Substitutions in a minibinder against molybdopterin synthase sulfur carrier subunit

The target is molybdopterin synthase sulfur carrier subunit: MKWKLFANFAEIAGEREIEIRMDSGITIEDALEDLFDQIPKLRELVMDEQGGVLNHVQVLCNGEEMRGEKFSQLALENDDELAIIPPMSGG

The starting design is a 63-residue minibinder: ASSAERRRYERRRKTILKLLKELEKQYERLGPGASPEVRDDMEDKREFLLSMLKKVEEEEAAD

Co-folded model of the target and the binder:
């Protein structure tokens, strides 16, 4: 499994894809924590202080936008496609 | 496929198509002056979204 990153998220990470260091059976919450452990600067750009995804940031799993309850309930499979899409910015 | 499964495929497809449409609008607003880095990012995002759409269609057809 990999996180697909774009724009300033990819620039901060230095890569457009980040390997998830755990295999199937993890939740989206686990995958996000793994990403933030690898690239701490992303945490404040993706998450608010309450542990939710910031208003204009989108987390996708297989084309489906994920909400907080699904972060802890959905078990990921190895072929799942995860992406974080940053807010649109000028230019 | 059940009604719930069909609605889930439709939601996924709708989300992907919305994002593709927004990406196209962003490209039109930037015009020919967009930097190579911005253009490459948009193409990568477009390819990713098209790949996800293809997977949704394949799963729906197999279901």
């Amino acid at each position: 499994m990999k996180w697909k990153l774009f724009a300033n998220f990819a620039e901060i990470a230095g890569e457009r894809e980040i390997e998830i260091r755990m295999d199937s059976g993890i939740t989206i919450e686990d995958a996000l924590e793994d990403l933030f452990d690898q690239i701490p600067k992303l945490r404040e750009l993706v998450m608010d202080e309450q542990g939710g995804v910031l208003n204009h940031v989108q987390v996708l799993c297989n084309g489906e936008e994920m909400r907080g309850e699904k972060f802890s309930q959905l078990a990921l499979e190895n072929d799942d496609e995860l992406a974080i899409i940053p807010p649109m910015s000028g230019g | 496929a059940s009604s719930a499964e069909r609605r889930r495929y439709e939601r996924r497809r709708k989300t992907i198509l919305k994002l593709l449409k927004e990406l196209e609008k962003q490209y039109e607003r930037l015009g020919p002056g967009a930097s190579p880095e911005v253009r490459d990012d948009m193409e990568d995002k477009r390819e990713f979204l098209l790949s996800m759409l293809k997977k949704v269609e394949e799963e729906e057809a197999a279901d």

All structures and binding outcomes here are computed predictions, not laboratory measurements.

The first step makes the binder substitutions L19R+K55E, and predicted binding is far weaker. In the starting design, L19 rests against target L60, and K55 forms a salt bridge with target E81. The variant cannot be placed reliably on the target. A charge at a hydrophobic contact and an acid facing another acid are both plausible causes.

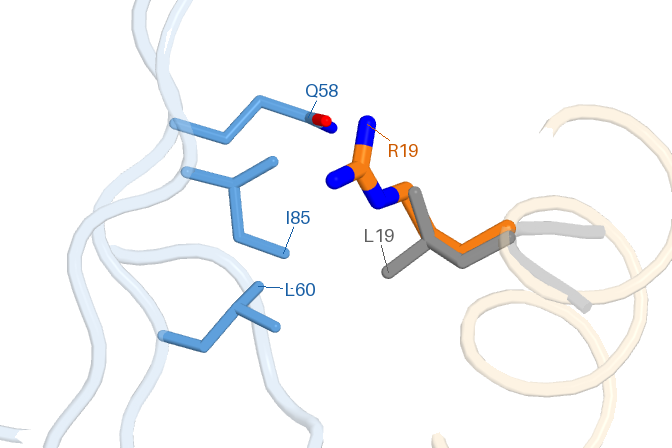
L19R, overlaid on the earlier design's pose, with the old side chain gray, the new one orange and target Q58, L60 and I85 blue. Here and below, any dashes link polar atoms that lie close in one sampled model; the text goes by what most predictions agree on, which may be fewer bonds.

With K45M, the modelled interaction gets stronger. The lysine lies against target F6 and I85, whereas the methionine meets F6 and P86. A flexible, uncharged side chain probably suits this nonpolar patch better. Binder D41 loses its contact with target F6 and its hydrogen bond to the backbone of A7, but binder L19 gains target M88 and binder D44 gains target F6. K45M is carried forward.

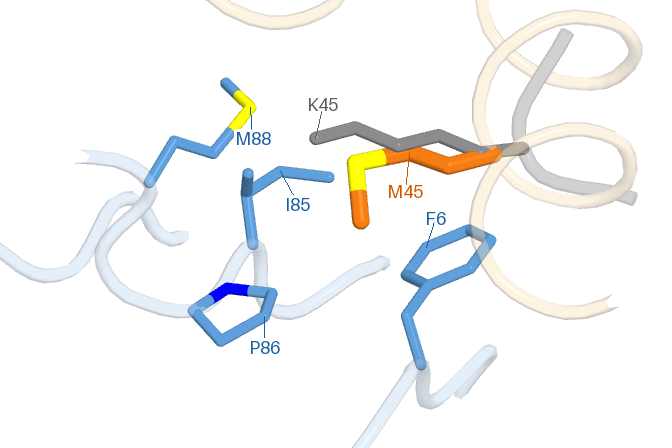
K45M beside target F6, I85, P86 and M88.

Next, R12P+L19Y+Q26F weakens predicted binding. Binder Y19 adds a hydrogen bond to target E65, but P12 and F26 give up hydrogen bonds to the target backbone at N62 and M88, respectively. Binder R8 also loses its salt bridge with target E64. These losses may outweigh the gain, and proline may disturb the first helix.

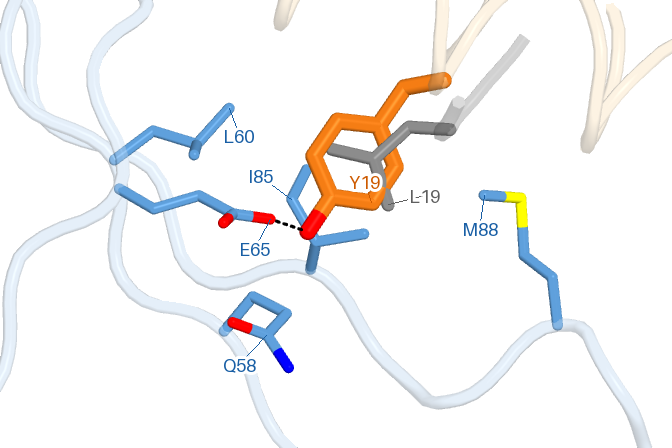
L19Y among target Q58, L60, E65, I85 and M88.

T15H+M45Y+M52Y makes the modelled interaction much weaker. Beforehand, binder T15 only grazes the target, M45 lies against target F6 and P86, and M52 against target N62, G63 and E81. No dependable binding arrangement emerges afterward. Rigid rings may fit poorly where methionines can bend, though no single substitution can be blamed.

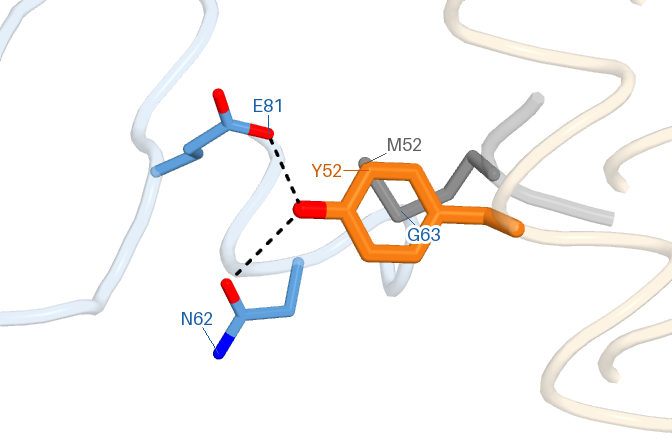
M52Y near target N62, G63 and E81.

Predicted binding is far weaker with R12K+F48A+M52F. Binder F48 covers target K4, F6 and A83, while alanine reaches only F6. Binder K12 loses the arginine's hydrogen bond to the backbone of target N62. Although F52 extends to target L60 and A83, that apparently cannot make up for the missing ring and bond.

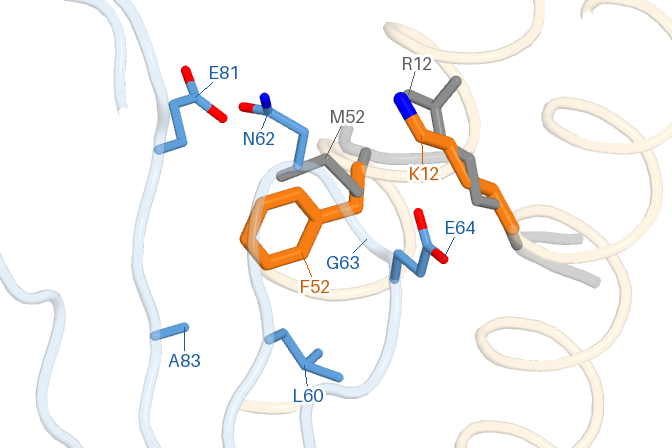
M52F and R12K with target L60, N62, G63, E64, E81 and A83.

The step E22R+D44E+F48Y strengthens predicted binding. Binder E44 keeps the salt bridges to target K4 and R16 and now also leans against R16, perhaps through its extra length. Y48 retains the ring's contacts with target K4, F6 and A83. R22 only skims the target, while binder K18 gains a salt bridge with target E65. The credit cannot be divided, and all three join K45M in the best design so far.

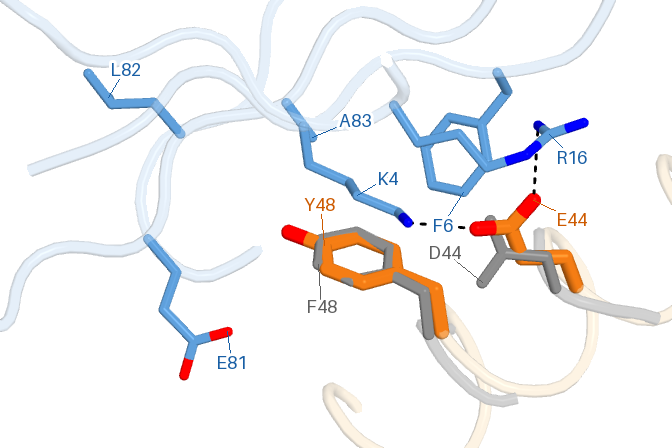
F48Y and D44E with target K4, F6, R16, E81, L82 and A83.

K55R leaves predicted binding about the same. Either side chain touches target E81 and forms a salt bridge with it, which suggests that the positive charge matters more than the group carrying it. Lysine stays.

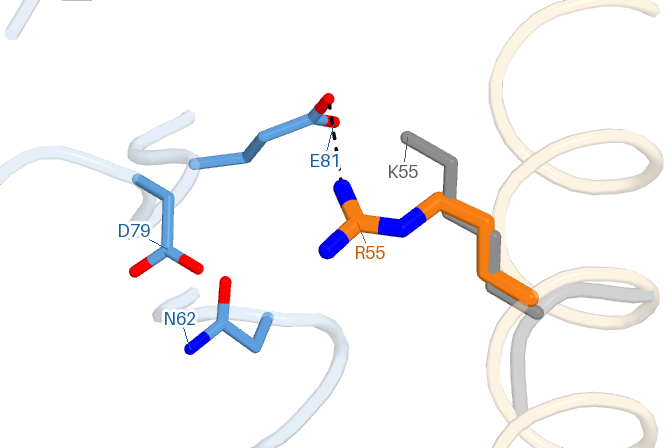
K55R beside target N62, D79 and E81.

The modelled interaction gets weaker with L23F+K55M+V56I. Binder F23 touches target M88 just as leucine does, and I56 makes only glancing contact. M55 settles against target N62 in place of the salt bridge to E81, and binder K18 loses its bridge to target E65. The missing charge pairs are a likely cause.

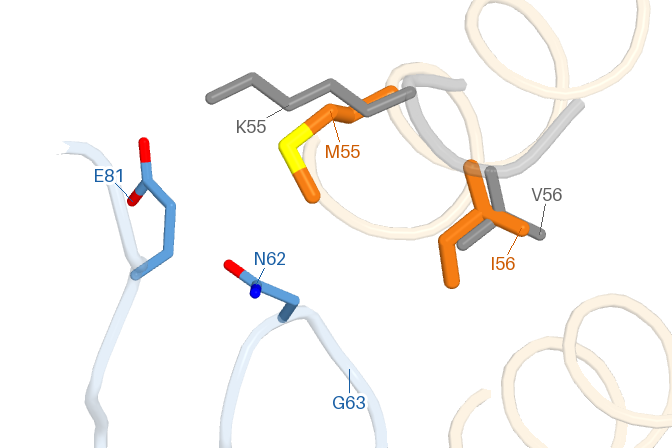
K55M and V56I near target N62, G63 and E81.

After R8I+E44R, predicted binding is much weaker. Binder position 8 gives up its salt bridge with target E64, and position 44 its bridges with target K4 and R16. R44 does hydrogen-bond to the backbone of target L5, but it brings a positive charge close to target R16, probably replacing attraction with repulsion.

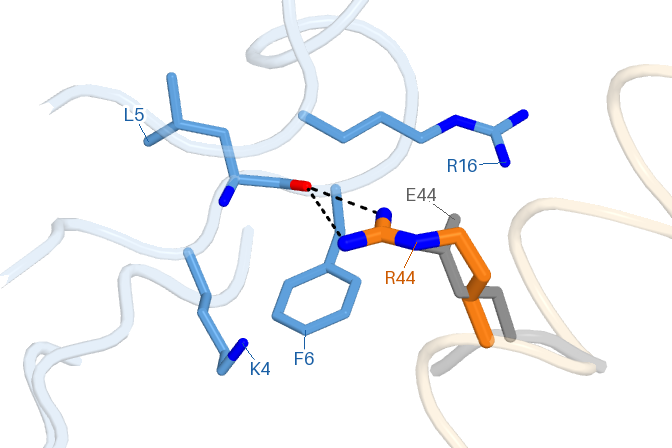
E44R with target K4, L5, F6 and R16.

I16Q+M45E+Y48M greatly weakens the modelled interaction. In the best design so far, I16 rests on target G63, while M45 and Y48 both touch target F6. The variant's placement is too uncertain to show new contacts. Making two hydrophobic positions polar while removing a ring plausibly strips away much of the nonpolar interface.

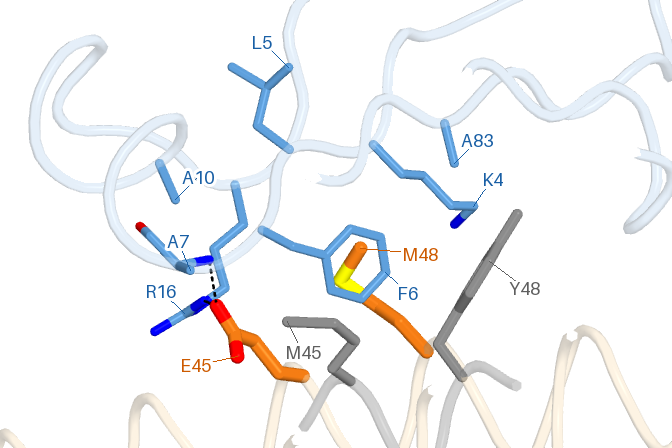
Y48M and M45E near target K4, F6, A7, R16 and A83.

For T15H+K55H, predicted binding is far weaker. Binder H15 engages more than threonine does, hydrogen-bonding to target Q58 and touching E65. However, H55, shorter than lysine and mostly neutral, loses the salt bridge with target E81, and binder R11 loses its bridge with target E64. As with methionine at 55, the loss of the E81 pairing is a suspect, though it is not isolated.

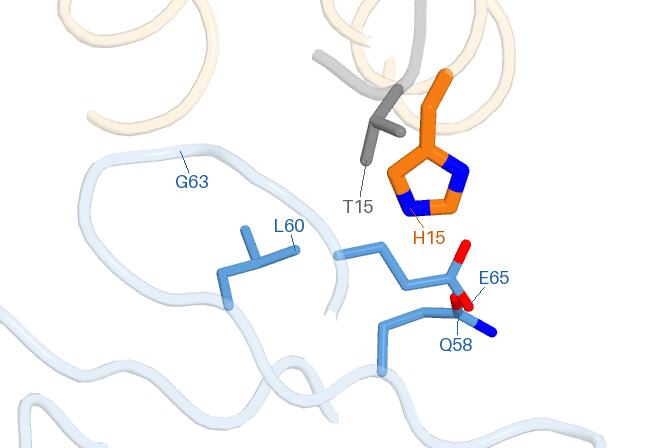
T15H among target Q58, L60, G63 and E65.

The modelled interaction gets much weaker with Y27W+R29A+Y48W. Binder W48 keeps the tyrosine's partners and adds target L60 and E81, while W27 and A29 make no lasting contact. Elsewhere, binder K18, L19 and L23 lose target E65, Q58 and M88, respectively. The larger ring might displace the first helix, so more contact at one position need not improve the whole.

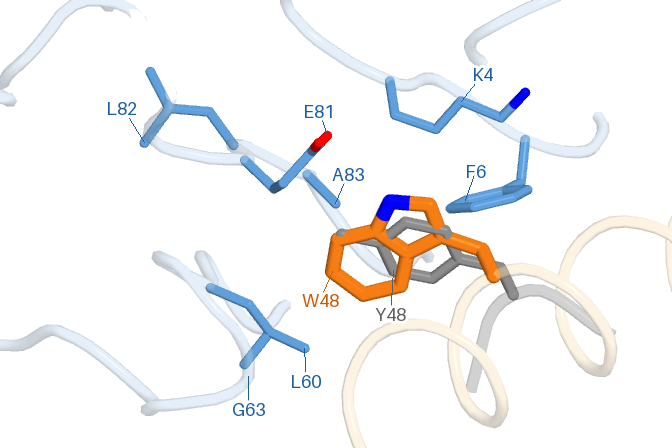
Y48W with target K4, F6, L60, E81 and A83.

On its own, D41Y makes predicted binding far weaker. The aspartate touches target A7 and forms a salt bridge with target R16. Tyrosine keeps the A7 contact and hydrogen-bonds to target E11, but the bridge is gone. This suggests that a small acid near R16 is worth more than a bulky neutral ring with a new hydrogen bond.

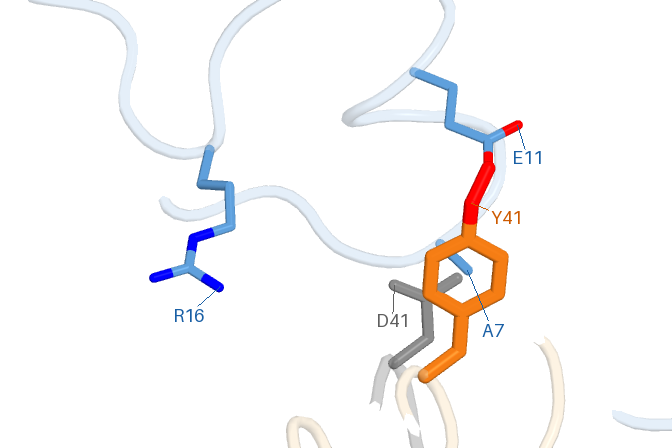
D41Y beside target A7, E11 and R16.

Y48R sharply weakens the modelled interaction. The tyrosine lies across target K4, F6 and A83, whereas the arginine variant has no trustworthy bound position. A positive charge is probably ill suited to a nonpolar patch bordered by the target's own positive K4.

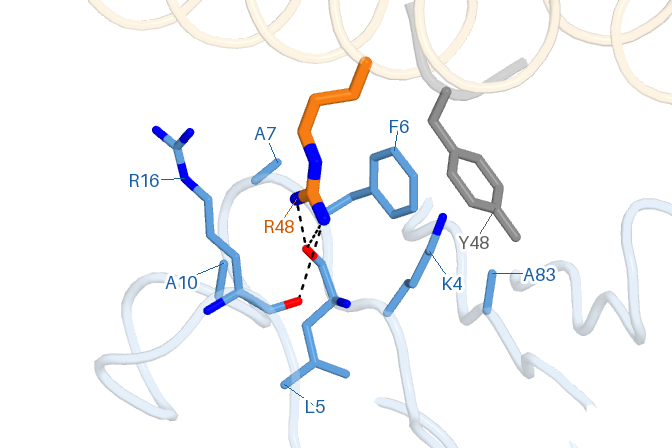
Y48R near target K4, F6, A7, R16 and A83.

With R12Y+R22M, predicted binding is much weaker. Binder Y12 hydrogen-bonds to target E64 but leaves target N62 and G63, while M22 settles against target M88. Binder R8 and K18 lose their salt bridges, and I16 parts from target G63. Arginine at 12 may help hold this stretch of helix against the target loop.

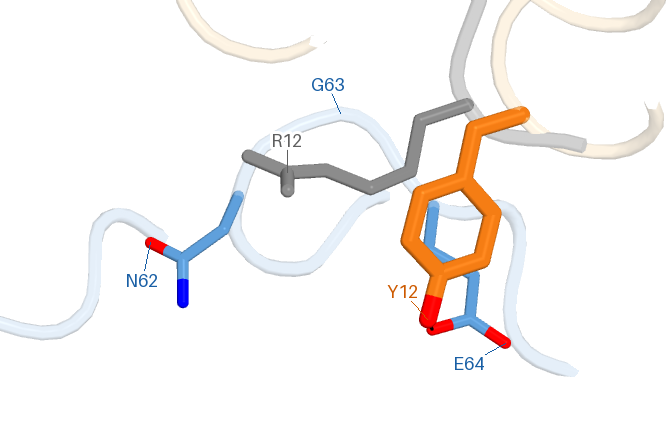
R12Y beside target N62, G63 and E64.

The modelled interaction is essentially unchanged by Q26E. Glutamate loses the glutamine's hydrogen bond to the backbone of target M88, but still touches that residue and adds target S89. The bond seems either minor or compensated, and glutamine stays.

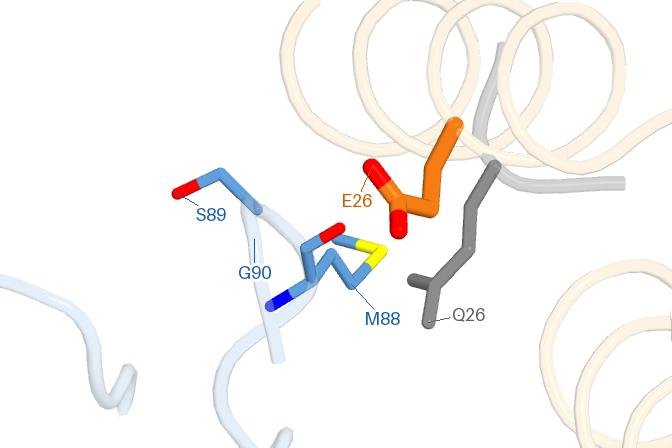
Q26E with target M88, S89 and G90.

V38E+S51G makes predicted binding stronger, and both substitutions are kept. Neither binder position is in consistent contact with the target before or after, so the contacts do not explain the gain.

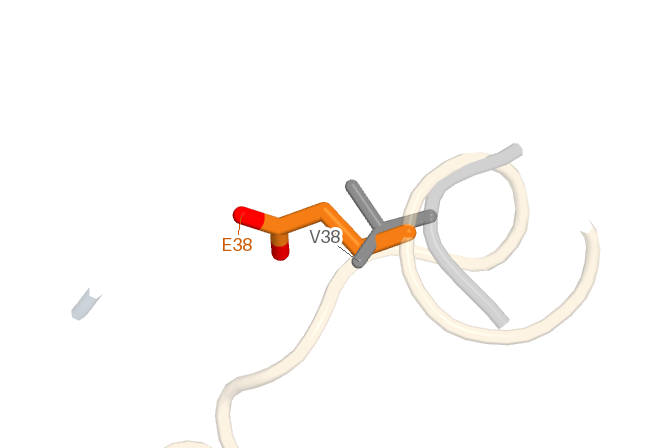
V38E, with no target residue close enough to be drawn.

The best design overall carries E22R+V38E+D44E+K45M+F48Y+S51G. Its predicted binding is far stronger than that of the starting design, and its interface is modelled with confidence.

Its sequence is: ASSAERRRYERRRKTILKLLKRLEKQYERLGPGASPEERDDMEEMREYLLGMLKKVEEEEAAD

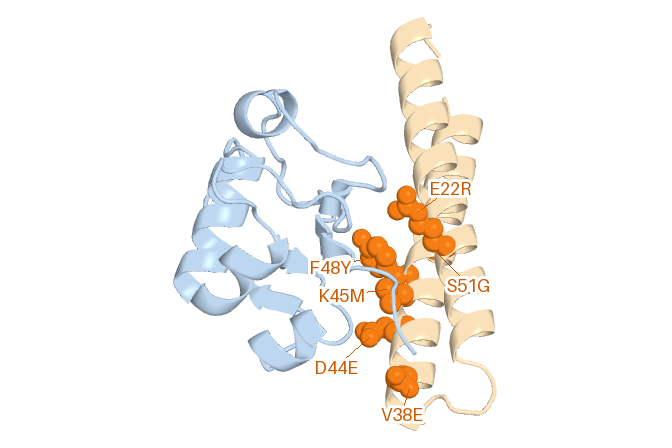
The final complex, with the target pale blue, the binder pale orange and side chains that differ from the start as orange spheres.

Against this target, the predictions favor a hydrophobic center flanked by complementary charges. Around target F6, they favor methionine over lysine at binder position 45, the only gain traced to a single substitution, and tyrosine or phenylalanine at 48. Binder I16 and M52 cover target G63, while L19 and L23 lie against target M88, with L19 also reaching L60 and I85.

At the edges, the predictions favor acids at binder 41 and 44, both paired with target R16 and the latter also with K4. Lysine or arginine at 55 suits target E81. Arginines at binder 8 and 11 pair with target E64, and another at 12 hydrogen-bonds to the backbone of target N62.

The clearest things to avoid, judged by predicted binding, are arginine at binder 48 and tyrosine at 41, each tested alone. Variants that reverse the charge at 44, remove the positive charge at 55, replace R12, put charges at 19 or 45, or bring in tryptophan at 48 or a ring at 52 also fare worse. Those warnings are less certain, because each change comes with other substitutions.